The target is a putative ParA protein from Alphaproteobacteria, possibly one domain of it: MASVLVVATSKGGTGKTTIAASLAAYWRSDGKRVAMLDTDPNQAATRWFRKGSSYDNVEAQATSDEHAIIGAVQDLSERADIVIVDTAGFGNQSMIYAVGIADLVLIPVMADEASLFEASKMKKVIQSASALTRREIAFRTVLNRVKRATVVRHTERQLEALGLNPVDARIGDRAVFQEASYHGSSPQELAPKATASMEIRRLARELEPALLKT

The starting binder is a nanobody, numbered sequentially along its chain: QVQLQESGGGLVQPGGSLRLSCAASGFTISSRTMGWFRQAPGKEREFVAASYGLDGSTNYADSVKGRFTISTDNAKNTVYLQMNSLNSGDTAVYYCAAALVEIIGRPVEREFRYWGQGTQVTVSS

Co-folded model of the target and the binder:
Amino acid sequence: MASVLVVATSKGGTGKTTIAASLAAYWRSDGKRVAMLDTDPNQAATRWFRKGSSYDNVEAQATSDEHAIIGAVQDLSERADIVIVDTAGFGNQSMIYAVGIADLVLIPVMADEASLFEASKMKKVIQSASALTRREIAFRTVLNRVKRATVVRHTERQLEALGLNPVDARIGDRAVFQEASYHGSSPQELAPKATASMEIRRLARELEPALLKT
Amino acid sequence: QVQLQESGGGLVQPGGSLRLSCAASGFTISSRTMGWFRQAPGKEREFVAASYGLDGSTNYADSVKGRFTISTDNAKNTVYLQMNSLNSGDTAVYYCAAALVEIIGRPVEREFRYWGQGTQVTVSS
């Protein structure tokens, strides 16, 4: 039975699709069976996966219909080790349904005040979903598009103080992510030894205890 | 209650044309992948064509490219397969299929949740 990773944010432009696609490529290269559901009406993951053949070995589906999400995840779970769900923004019922079935929610956060506020709102959504489903829904935050080291340490302290469960991994503002998006590829494929690929690998390894029961 | 009903099959001469229809009920065909598959006697069911509901793109098996065209009419909730330049290799039962949602990439049979009962196409002189 597959584990479900939901990549969620309440704010557009936080890099959720980049992280979701990069994790999919990493786990696939690590021998995992990976599936992906794109629930974002912008279809960014859909367009990314269709640009070439790099994701042909990741089973991917798309829907903006919140009533189809649970059934689609169940269907994908029959053939995968990990199902990654790329969600729409805050206030969308699709996101609430996705969070409700998650084994882990990953929240990308940029190092700015607006992103911290929006991550706190996502925590409240996750807490409400936990109460409704009568289970604890685990979540972690990850700093994305990091540029300055001094801002990173301050932001990490803020995430901890807000109870937002930051991971140690950080994702830098790297040109290879833009190149990967343009070609429908991944950092792992384009530059496997580059810093961007090591950052994704560290992130993936940090998430695995919650997703892979070993 | 979900149903797919094919129609338009029959006997046709080599080089001829035929148009299949698939009427869907219990769901809308927009925003999901619709497909046609076929099964010749003694062979496995094979992919023919797909229509992607989200962007209107299509995908075809190599054996039918340039001869077959899949299309949709969302107002009638109907999928079509126009088959031109038919040959004996096209003789099969043709099945309409619907995915639960949109398939990203080349569709495979196991990704389709709903299936019609099929319509026979026979190409014979």

All structures and binding changes described here are computational predictions, and none has been observed in an experiment.

What happens when L100W, V101Y and E111I are made together in CDR3? The design ranks far lower, and the starting sequence remains the template. Originally, binder Leu100 rests on target Gly71, Val101 nestles among Gln61, Ala62, Thr63 and Ala72, and Glu111 lies against the similarly charged Glu59. The mutant cannot be placed reliably on the target. Two neighboring aromatic rings may be too bulky here, though no single mutation can be blamed.

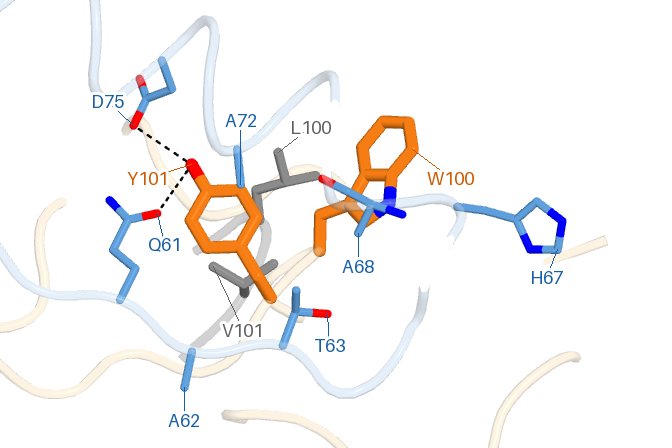
V101Y and L100W near target Gln61, Ala62, Thr63 and Ala72, with old side chains gray, new ones orange and target residues blue. Only one of the repeated predictions is pictured each time, with dashes for its possible hydrogen bonds; the discussion ignores those that don't recur across predictions.

How does the CDR3 mutation R113G fare? Predicted affinity decreases sharply. Binder Arg113 only grazes Gly71 and Asp75 on a target helix, yet with glycine the model finds no convincing binding arrangement. So faint a contact hardly explains the loss; perhaps the positive charge matters, or glycine makes the loop too flexible.

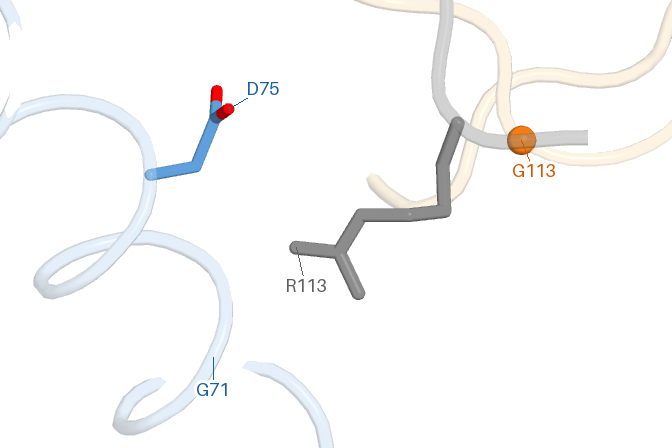
R113G beside target Gly71 and Asp75.

What about R113K at the same position? The modelled interaction gets stronger, and this design becomes the template. Where arginine merely brushes the helix, binder Lys113 lies against target Asp75 and forms a salt bridge with it. Lysine keeps the positive charge and seems to deliver it more effectively, despite also coming close to the target's positive Arg79.

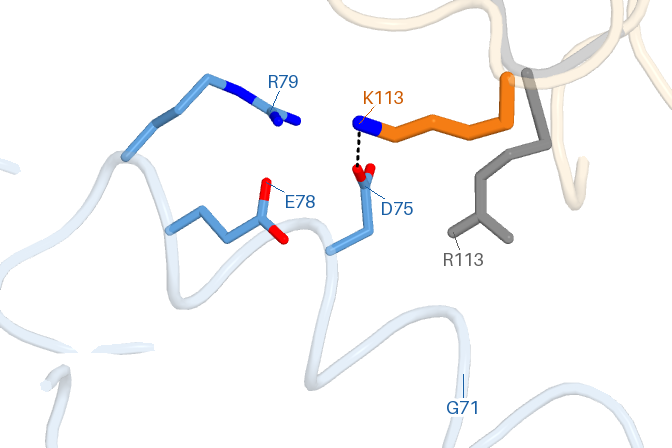
R113K with target Gly71, Asp75, Glu78 and Arg79.

What follows from combining Y52F and L54I in CDR2 with E102H in CDR3? Predicted affinity increases, and all three are carried forward. Binder Phe52 presses on target Arg50, which tyrosine only skims, and Ile54 settles against Gln43 and Thr46, where leucine has just light contact with Gln43 and Ala62. His102 keeps glutamate's packing and backbone hydrogen bond with target Ala62. Arg50 also gains a hydrogen bond from binder Ser57 and contact with Ile104. A snugger fit around this helix is a plausible cause, but the mutations' shares are unknown.

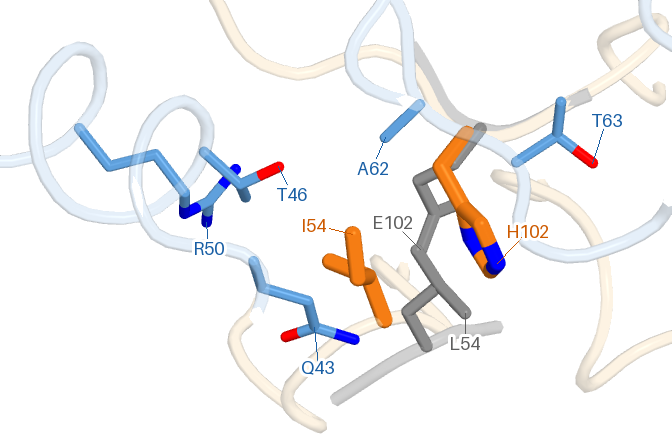
E102H and L54I with target Gln43, Thr46, Arg50 and Ala62.

Where do I54L, D55H and I104M leave the design? It ranks much lower, so the template stays. Binder Leu54 keeps target Gln43 but loses Thr46. His55 gives up aspartate's salt bridge to Arg50 and only brushes Gln43 and Arg47. Met104 retains isoleucine's backbone hydrogen bond to Ala60 and reaches further, to Asp38, Ala45 and Phe49. That wider reach does not rescue the design, possibly because the lost charge pair matters more.

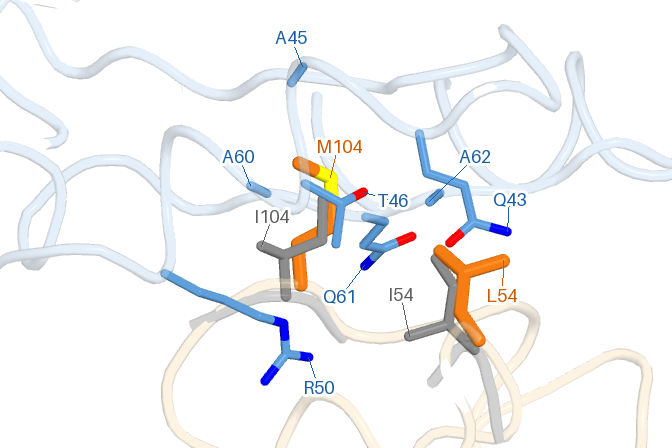
I104M and I54L among target Gln43, Ala45, Thr46, Arg50 and Ala60.

What is the effect of I103W alone, in CDR3? The modelled interaction gets far weaker. Binder Ile103 makes only glancing contact with target Arg50 and Ala60, and the tryptophan version has no dependable placement. The contacts offer little explanation, but a large ring might disturb the adjoining binder residues, whose backbone pairs with a target strand.

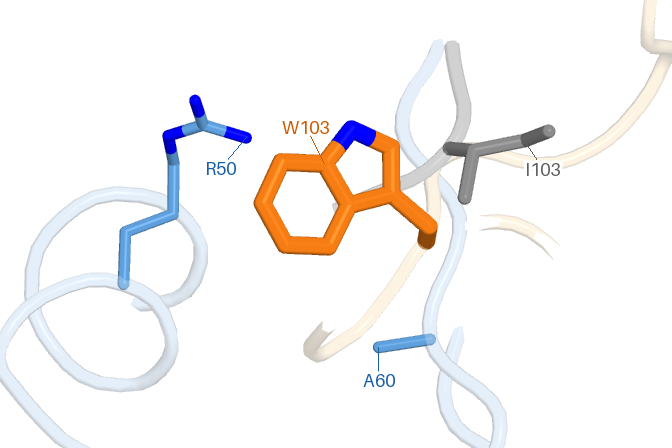
I103W, laid onto the earlier design's pose, near target Arg50 and Ala60.

How do D55N, I103R and R110V perform together? Predicted affinity falls steeply, and the model cannot settle on a complex. In the template, binder Asp55 pairs with target Arg50, Ile103 sits lightly beside that arginine, and Arg110 leans on Arg79 despite their like charges. Removing an acid and adding a base near Arg50 could turn attraction into repulsion, although the three effects cannot be separated.

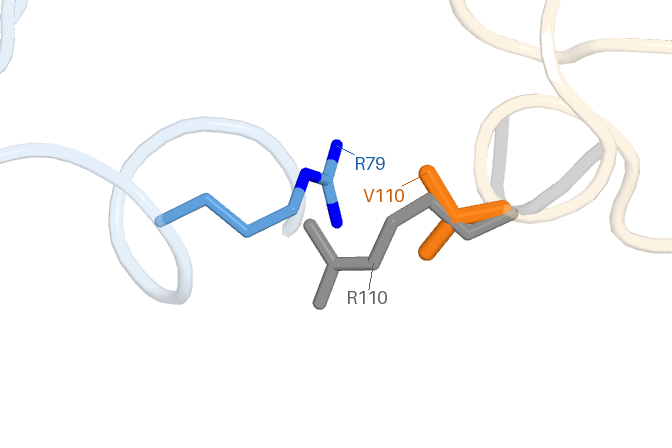
R110V, laid onto the earlier design's pose, beside target Arg79.

What comes of the consecutive CDR3 mutations L100G, V101G and H102N? This design ranks far below the template. Binder Gly100 loses leucine's contact with target Gly71, and Gly101 keeps only a trace of contact with Gln61 from valine's whole niche. Asn102 preserves the backbone pairing with Ala62 and adds a hydrogen bond to that residue's backbone. Binder Ile54 and Ile104 also slip from Thr46 and Arg50, respectively. Hydrogen bonding apparently cannot make up for stripping away nonpolar side chains and loosening the loop.

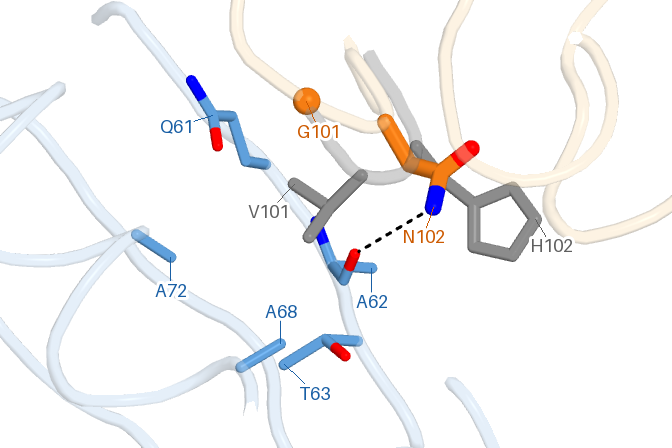
H102N and V101G with target Gln61, Ala62, Thr63 and Ala72.

What is the result of F52Y, L100P and E111S? The modelled interaction weakens greatly. Binder Tyr52 still lies on target Arg50, and Ser111 drops the like-charge pairing with Glu59 while scarcely reaching it. Pro100 loses leucine's hold on Gly71 and finds no lasting partner, and neighboring Val101 leaves target Ala72. Proline's constrained backbone may pull this stretch off the helix, though it is not tested alone.

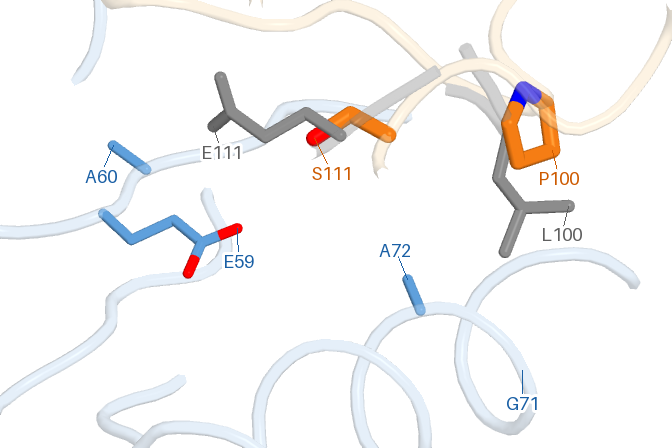
E111S and L100P with target Glu59, Ala60, Gly71 and Ala72.

What does D55N do by itself in CDR2? Predicted affinity decreases by a wide margin. Asparagine is about the size of aspartate but neutral, and the salt bridge to target Arg50 fades to a slight touch. Binder Ile54 comes off Thr46, Ile104 comes off Arg50, and Leu100 shifts from Gly71 to Asp75. This lone mutation suggests that the charge pair anchors the surrounding interface, and its loss may contribute to the earlier setbacks involving position 55.

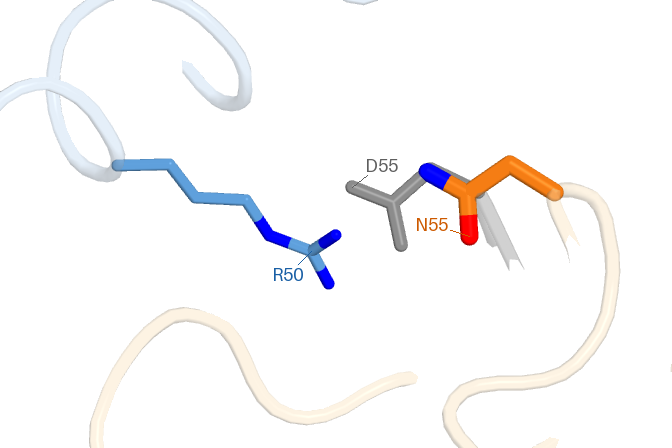
D55N facing target Arg50.

How does the set F52Y, H102N and E111S compare with the template? It ranks lower and is set aside. Binder Tyr52 and Asn102 keep their predecessors' contacts with target Arg50 and Ala62, while Ser111 replaces an unfavorable charge pairing with a hydrogen bond to Glu59. Elsewhere, binder Ile54 loses Thr46 and Arg110 no longer rests on Arg79. Those losses may contribute, but the mutated residues' own contacts do not account for the decline.

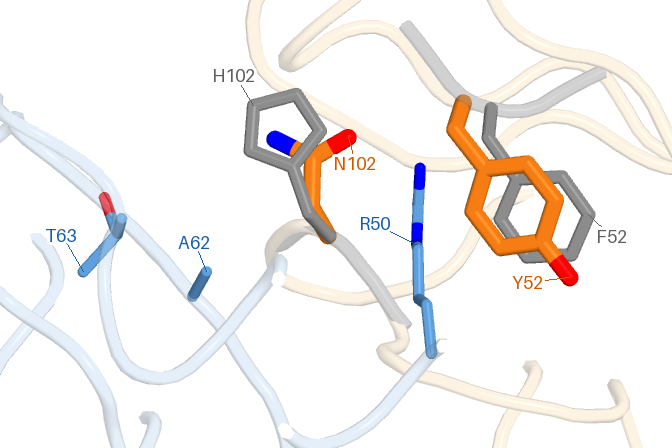
H102N and F52Y with target Arg50, Ala62 and Thr63.

What happens with D55F in CDR2 plus I104Y and R106Q in CDR3? The modelled interaction is much weaker, and the nanobody sits differently. Binder Phe55, unable to form the Arg50 salt bridge, ends up on target Asp75. Tyr104 leaves isoleucine's site by Thr46, Arg50 and Ala60 to lie against Gln61, Ala72 and Asp75, its backbone now bonding to Ala62 and Thr63. Gln106 grazes Asp65, whereas arginine has no regular partner. Altering two likely anchors at once probably lets the binder slide into a poorer arrangement.

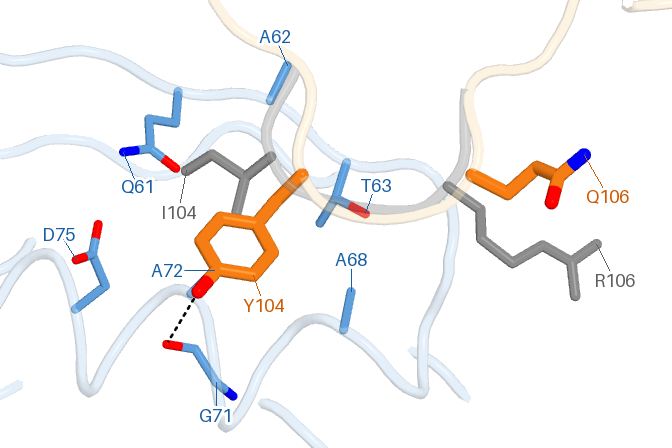
I104Y and R106Q, with the old binder laid onto the new pose, near target Gln61, Ala62, Thr63, Ala72 and Asp75.

How do S31T in CDR1, G53S in CDR2 and E111S in CDR3 fare together? The design ranks higher and takes over as the template. Binder positions 31 and 53 have no persistent target contact before or after. Ser111 hydrogen-bonds to target Glu59, ending the apposition of two acids. The binder backbone gains hydrogen bonds from Ile103 to Arg50 and Gly105 to Ala60, and Ile104 meets Phe49, while the Ile54–Thr46, Leu100–Gly71 and Ile104–Arg50 contacts lapse. Relief of repulsion is an appealing explanation, but E111S also appears in two lower-ranking designs, so its partners evidently matter.

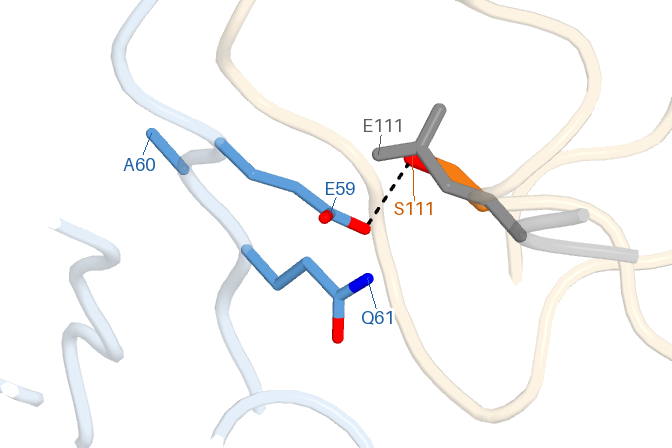
E111S beside target Glu59, Ala60 and Gln61.

What do F52W, V101Q and G105F bring? Predicted affinity drops heavily, with no trustworthy placement of the binder. In the template, binder Phe52 covers target Arg50, Val101 fills its niche by Ala62 and Ala72, and the backbone of Gly105 bonds to Ala60. Larger rings could crowd the interface, and polar glutamine may suit valine's niche poorly; any of these could be responsible.

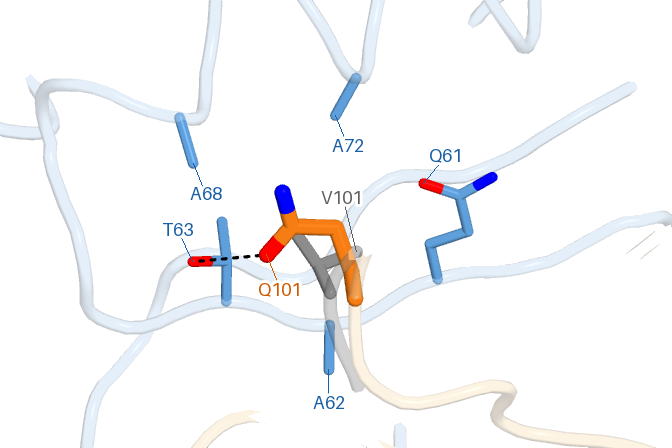
V101Q among target Gln61, Ala62, Thr63, Ala68 and Ala72.

What about G105V on its own in CDR3? The modelled interaction strengthens, and the mutation joins the template. Glycine offers only a backbone hydrogen bond to target Ala60, whereas valine packs against Phe49, Tyr55 and Ala60. Binder Arg106 gains a backbone hydrogen bond to target Asp56, and binder Asp55 and Ile104 close in on Arg50, although Ile103 loses its bond there. A compact nonpolar side chain appears to fill an aromatic-lined patch that glycine leaves empty.

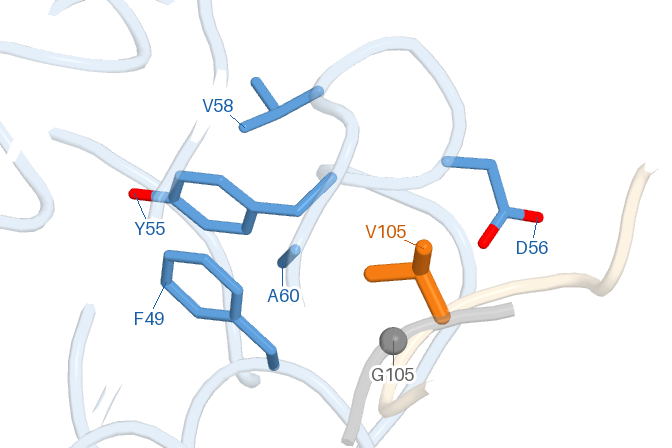
G105V with target Phe49, Tyr55, Asp56, Val58 and Ala60.

What is the outcome of S57E, H102K and K113H? The design ranks far lower, and no reliable complex emerges. The template has binder Ser57 hydrogen-bonded to target Arg50, His102 paired with Ala62, and Lys113 salt-bridged to Asp75. Histidine is shorter than lysine and mostly neutral, so it probably cannot keep that bridge, though the other two mutations may also hurt.

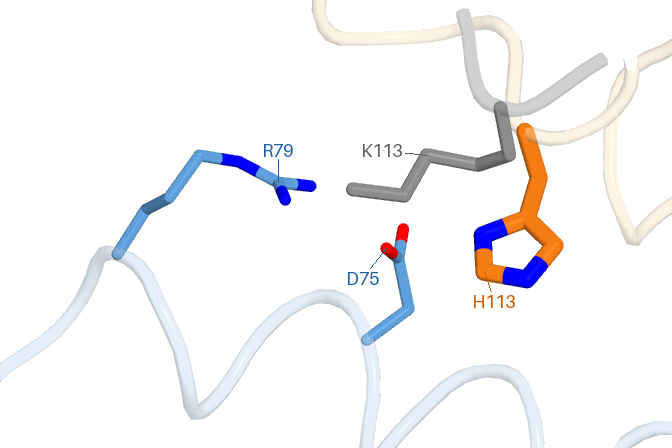
K113H near target Asp75 and Arg79.

The best design overall is the template reached with G105V, which ranks far above the start and has a confidently predicted interface. It carries S31T, Y52F, G53S, L54I, E102H, G105V, E111S and R113K: QVQLQESGGGLVQPGGSLRLSCAASGFTISTRTMGWFRQAPGKEREFVAASFSIDGSTNYADSVKGRFTISTDNAKNTVYLQMNSLNSGDTAVYYCAAALVHIIVRPVERSFKYWGQGTQVTVSS

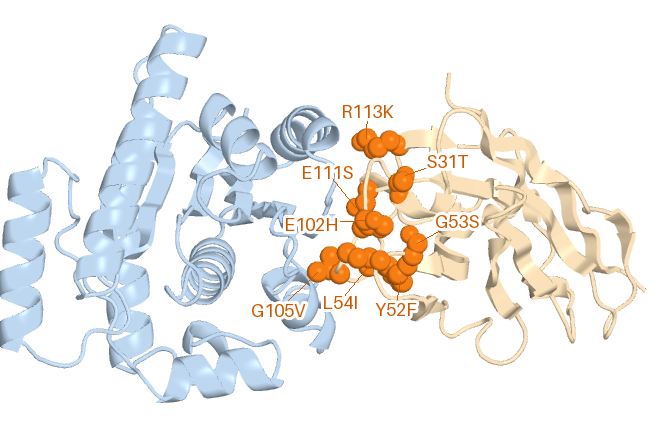
The whole final complex, with the target pale blue, the binder pale orange and side chains that differ from the start as orange spheres.

The predictions favor a binder whose CDR3 lies along the target's Glu59–Ala62 strand, with backbone hydrogen bonds from position 102 to Ala62 and from 104 to Ala60. Modest nonpolar side chains fill the spaces alongside: Val101 toward target Ala72, Ile104 toward Thr46 and Phe49, and Val105 toward Phe49 and Tyr55. Binder Leu100 adds packing on the helix bearing Asp75.

They also favor matched charges. Target Arg50 wants an acid at binder position 55, accompanied here by Phe52 and Ser57, with Ile54 packing nearby. Target Asp75 is best served by lysine at 113. In the final model, target Asp56 pairs with binder Arg106, and Glu59 with Arg110 and neutral Ser111.

The clearest things to avoid, each costly to predicted affinity by itself, are asparagine at binder position 55, tryptophan at 103 and glycine at 113. Evidence from combined mutations also argues, less firmly, against large aromatics at 100, 101, 104 and 105, and against glycine or proline in place of Leu100.